A tyrosine on a loop of the target, a bacterial histidine kinase, marked the binding site, lying beside a patch of hydrophobic side chains with arginines around its rim.

Target sequence: MEIARFSERFVRDAPDAIIYADAQGLIQFWNRSAERIFGFSEAEALGKTLDIIIPESLRGRHWQGYRATMQTGNTRYGVGETLAVPAMRKDRQRISIEFTILPFRDDAGRMVGIAAILRDVTARFEETRALRRQLAQGSTPPPAPAAG

Starting binder, a three-helix miniprotein of 74 residues: ELEEERREVLELMEDAFEKARRILRRRGGPRADRGLRELDDAERFFEEKLRETDDPEYAEALGMQLTFLIVYNN

This is the structural model for those sequences.
């Protein structure tokens, strides 16, 4: 059995999006699910920065965090602890994603990139918002009208 | 309607900030304690922006980014 072939196919065809960006934030890998979720083909995404999926007003803070991660190599986010963050599709629709990360290091232990496994949780968020709106506006049946 | 959107965003973000706090409390230690203080500051900042903005979805996105970055860095 060829483990490398299994690993390549698993990553390419995984139902969750898998992406990899180098130390400068340039996209080096973009699987089939990333194409579906974000709307950019592999050809469109490779070589671009992560800006293509980050809302414009939030890019500054994102890069500050990315740079800090590359310098320290210390991240405690991802394993068993996920939070939703905003992202943009090619068609400019805002979506919510949850992801975990895997830092990549060279033989000297220096950070050379970050892989992410992510999924689109937008539908779950919209369903939660709608449910909360219903509960806030009267989840119990209204009482019967009082006789005049 | 802007007021109703603000209320919905506030409720969602209260849950998000509480989830971030639970994560940091579970980690414990001086870094987590710093992160909890940063979340308190971030929540005040988020609430101010939510009151100021004509776009509650932007404020929501900002709040989500702040909680993520604080948890990520602590």

All structures and outcomes here came from computational prediction rather than measurement, and real binding may differ. At the start, the binder's third helix lay against target Y77, V85, P86 and F99, while its first helix ran from target R133 and R132 to L83. Each design was made from the best one so far, the incumbent, and compared with it.

Y58E+F68P was predicted to be strongly deleterious. Binder Y58 had rested on target S57, and F68 against target Y77, V85 and F99. The variant could not be placed reliably. Proline both removes the aromatic ring and disrupts helical hydrogen bonding, making it the likelier cause.

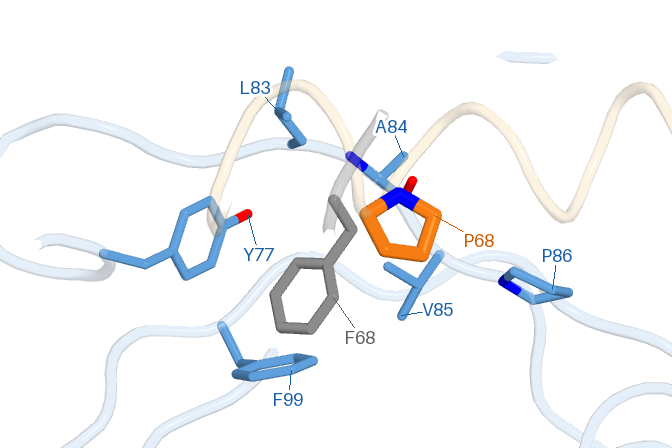
F68P overlaid on the earlier pose near target Y77, V85 and F99, with the old side chain gray, the new one orange and target residues blue. Only one of the repeated predictions is pictured each time, with dashes for its possible hydrogen bonds; the text goes by what most predictions agree on, which may be fewer bonds.

E8G+V71I was also predicted to diminish binding sharply. Binder E8 had formed a salt bridge with target R133, and V71 had touched target Y77 and L83. No dependable pose emerged, so a lost charge pair, a helix loosened by glycine and crowding by isoleucine all remained possible.

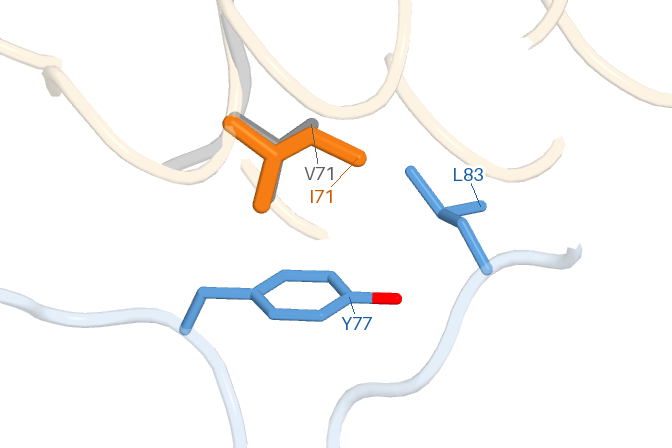
V71I overlaid on the earlier pose, beside target Y77 and L83.

A16Q+Y72L was predicted to boost binding greatly and became the incumbent. Where alanine had made no lasting contact, binder Q16 reached target L83 and hydrogen-bonded to the backbone of A84. Binder L72 gave up the tyrosine's contacts with target T69 and I101, but stayed against Y77 and formed a backbone hydrogen bond with T75. Binder R27 lost its hydrogen bond to target R76. The new polar anchor, an easier fit for leucine, or both may have been responsible.

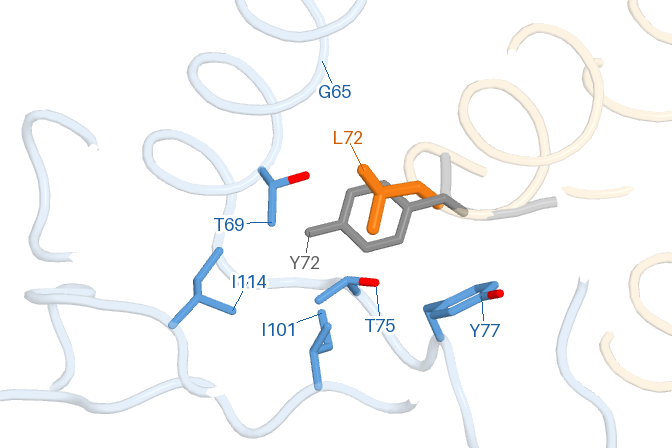
Y72L among target T69, T75, Y77 and I101.

For Q16G+K19Y+E57Y, the predicted effect was severely deleterious. The mutations removed the new glutamine along with binder K19, which had paired with target E98 and hydrogen-bonded to the backbone of T82. Binder E57 had held target R94 only through its backbone, so the first-helix losses seemed more suspect, although there was no trustworthy pose to check.

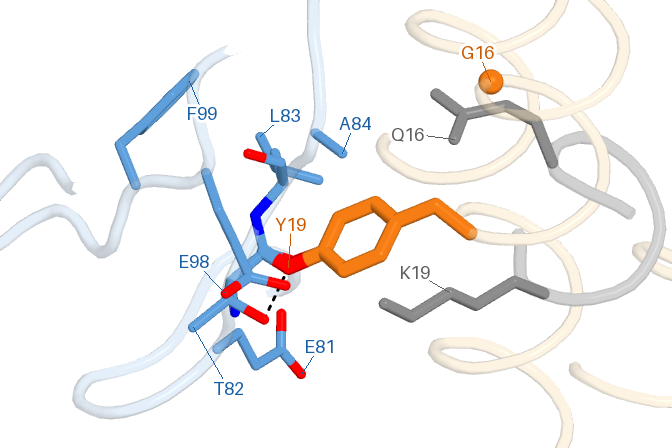
K19Y and Q16G near target T82, L83, A84 and E98.

A20E+A61V+L72F was predicted to diminish binding greatly. The binder's alanines had sat against target L83 (A20) and target P86 and R94 (A61), while L72 met target Y77. The complex became too uncertain to interpret, but a charge beside leucine and extra bulk at close contacts were plausible liabilities.

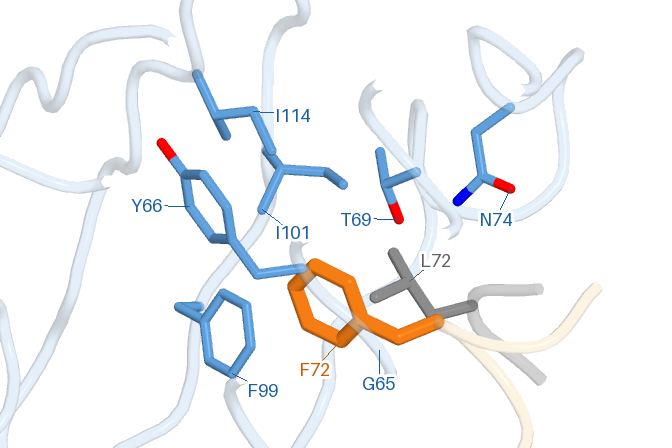
L72F with target T69, F99 and I101.

L12E+K19S+Q65Y was predicted to be deleterious. Binder E12 gained a salt bridge to target R129, and Y65 traded a hydrogen bond to the target L58 backbone for wider packing, reaching H62, V85 and P86. Serine at binder position 19 was too short to keep the lysine's polar links, a loss that may have outweighed the gains.

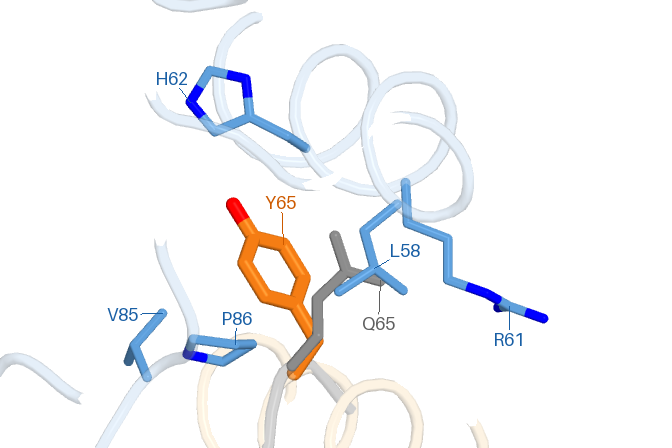
Q65Y beside target L58, H62, V85 and P86.

With E60N+L72F, predicted binding again diminished. Binder N60 lost the salt bridge to target R129, though binder E57 picked one up. F72 recovered the original tyrosine's packing against target T69 and I101, so added contact there did not ensure a better design. Neither mutation could be blamed alone.

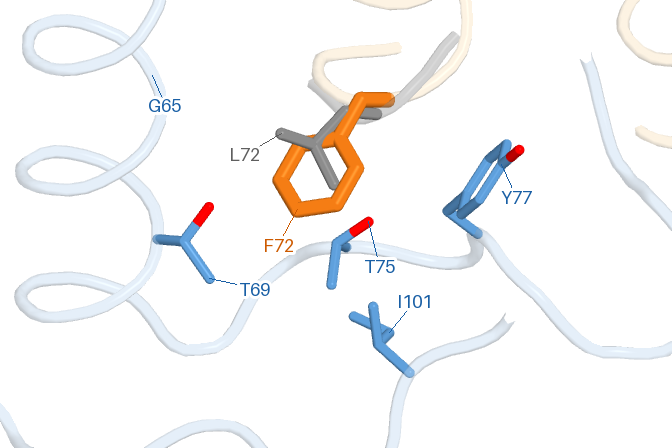
L72F against target T69, T75, Y77 and I101.

L12E+F45E+Y58E was predicted to be beneficial and was carried forward as the incumbent. Binder E12 exchanged packing on target T128 and R129 for a salt bridge with R129. Binder E58, replacing a tyrosine that by then made only glancing contact, hydrogen-bonded to target S57 and paired with R94. Binder position 45 merely brushed target R61 before and after. Matching the basic rim probably helped, suggesting that L12E and Y58E had earlier been let down by their companion mutations.

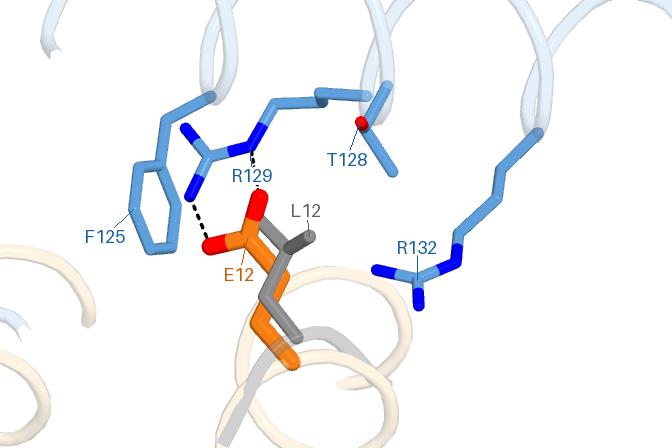
L12E near target T128, R129 and R132.

E4M+A61L+V71M was predicted to be highly deleterious. Binder position 4 stayed off the interface, L61 extended beyond target P86 to P55 and L58, and M71 kept the valine's partners. However, binder A20 and I23 both lost their packing on target L83, as though the larger side chains had propped the binder away.

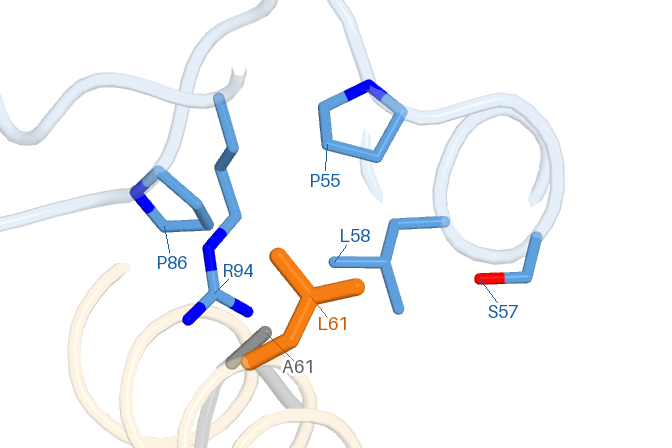
A61L beside target P55, L58 and P86.

E8D+R27A+F68R was predicted to diminish binding steeply. Binder D8 preserved the salt bridge to target R133, whereas A27 surrendered the hydrogen bond to the target R76 backbone that the incumbent had regained. Binder R68 hydrogen-bonded to the backbone of target F99 but left Y77, and placing a charge in this hydrophobic patch was probably costly.

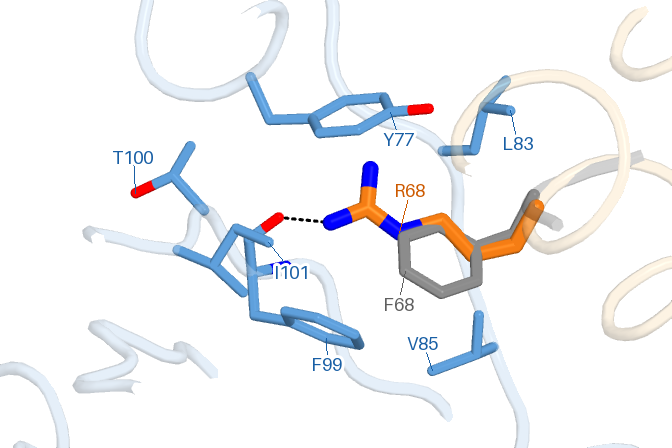
F68R among target Y77, V85 and F99.

For E58V+Q65F+F68A, the prediction was strongly deleterious. Binder V58 could not maintain the polar links to target S57 and R94, and F65 exchanged its hydrogen bond for added packing on target R61 and H62. Binder A68 still touched target V85 but no longer packed against Y77 or F99, likely leaving the patch underfilled.

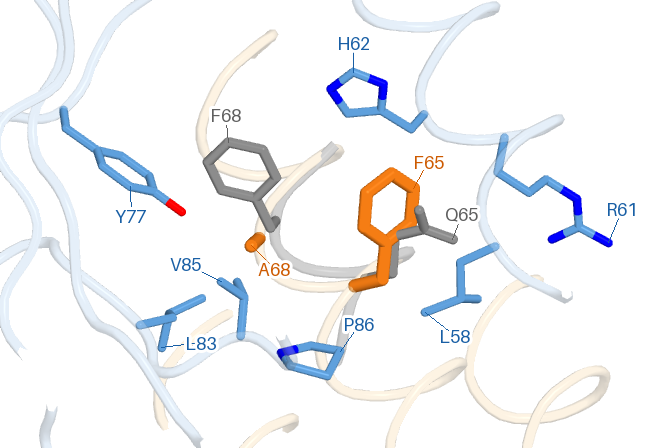
Q65F and F68A with target L58, H62, Y77 and V85.

R22Y+L69F greatly diminished predicted binding. Binder R22 had formed a salt bridge with target E81, and L69 had leaned on target R61. Without a credible pose, the lost charge could not be distinguished from a poorly fitting ring as the cause.

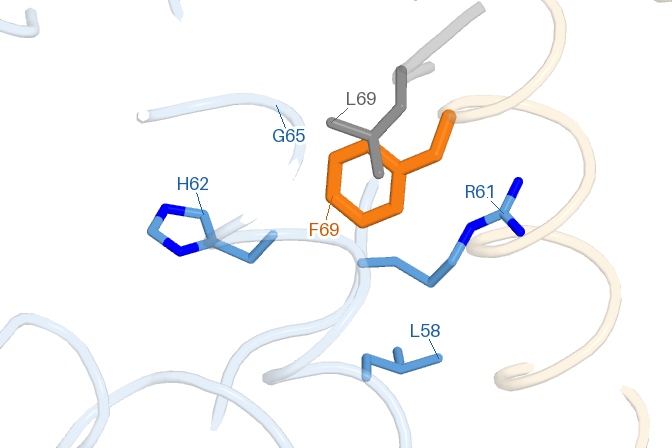
L69F near target R61, H62 and G65.

E12K+F68G was predicted to be severely deleterious. Binder K12 touched target F125, but replaced the salt bridge to R129 with a positive charge near several arginines. G68 only grazed target L83 and V85; glycine presumably both vacated the hydrophobic patch and weakened the helix.

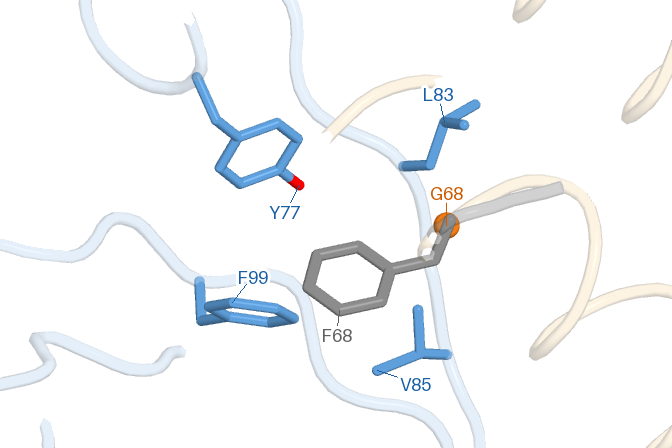
F68G facing target Y77, L83, V85 and F99.

K19A+L72A+N74D was predicted to diminish binding. Binder D74 gained a salt bridge to target R76, and A72 retained its backbone hydrogen bond and its contact with target Y77. Binder A19 lost the links to target E81, T82 and E98, the most evident cost.

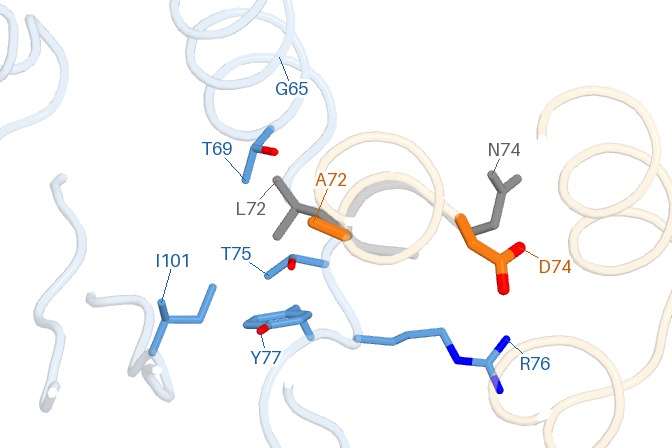
L72A and N74D beside target T75, R76 and Y77.

K19S+M64E+V71L was likewise predicted to be deleterious. The lysine's network disappeared again, and binder E64 lay against target A84 and P86, with no charged partner, where methionine had met F125. Binder L71 kept the valine's contacts, yet A20 and I23 slipped off target L83, as in the design containing V71M.

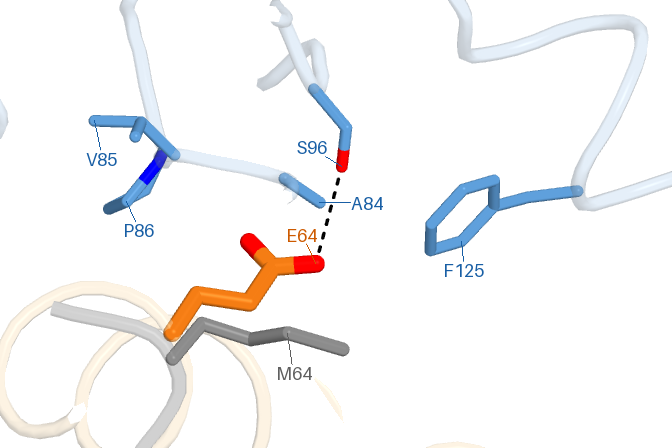
M64E near target A84, P86 and F125.

M13E+I70V was predicted to be neutral, and the incumbent stayed. Neither binder position engaged the target consistently before or after mutation, which fitted the lack of effect.

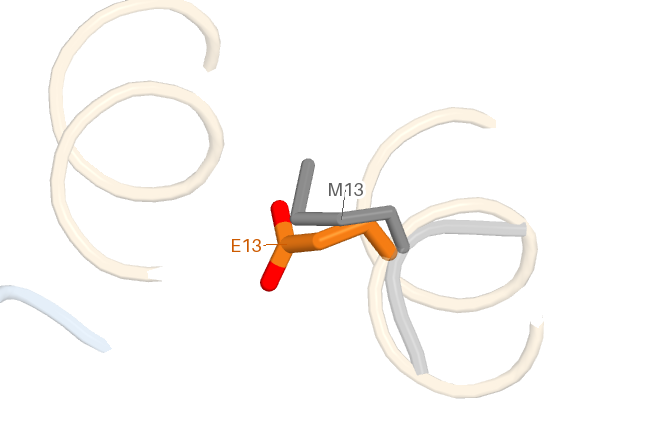
M13E, with no target residue near enough to be drawn.

Q16N+E60M+Q65F left predicted binding essentially unchanged and was not adopted. The shorter binder N16 lost the hydrogen bond to target A84. Binder M60 replaced a salt bridge with packing on target F125 and R129, while F65 gave up a hydrogen bond and spread across target L58, H62, V85 and P86. Added hydrophobic contact may have offset the polar losses.

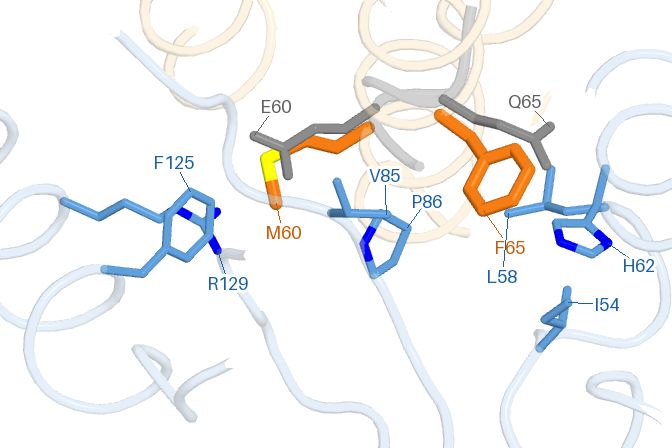
Q65F and E60M with target L58, H62, P86, F125 and R129.

The best design overall carried L12E+A16Q+F45E+Y58E+Y72L and was predicted to bind far better than the start, with a confidently modelled interface.

Its sequence: ELEEERREVLEEMEDQFEKARRILRRRGGPRADRGLRELDDAEREFEEKLRETDDPEEAEALGMQLTFLIVLNN

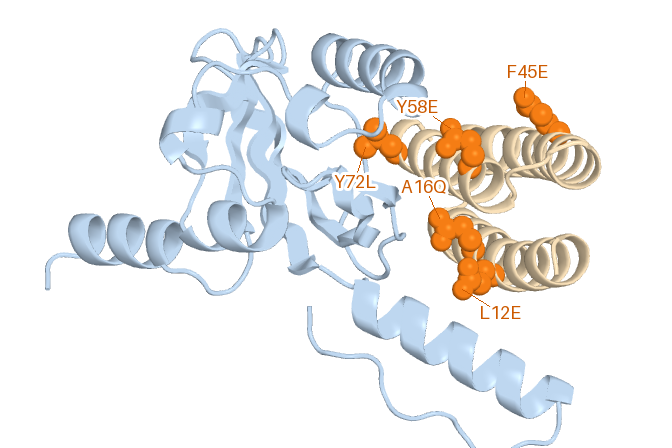
The whole final complex, with the target pale blue, the binder pale orange and side chains that differ from the start as orange spheres.

The predictions favored a hydrophobic center with polar anchors around it, although mutations always came in groups and individual roles remained inferences. At the center, binder F68 covered target Y77, V85 and F99, supported by V71 and L72, with small alanines at positions 20 and 61. On the first helix, binder K19 tied into target T82 and E98, and Q16 reached the target A84 backbone. Acidic binder residues at 8, 12, 15, 57, 58 and 60 matched target R94, R129, R132 and R133. Binder positions 13 and 70 tolerated change, as did 16, 60 and 65 when polar contacts were jointly traded for packing. The predictions disfavored every design that replaced F68 or K19, enlarged A61 or V71, put an aromatic ring back at 72, or introduced glycine or proline into an interface helix.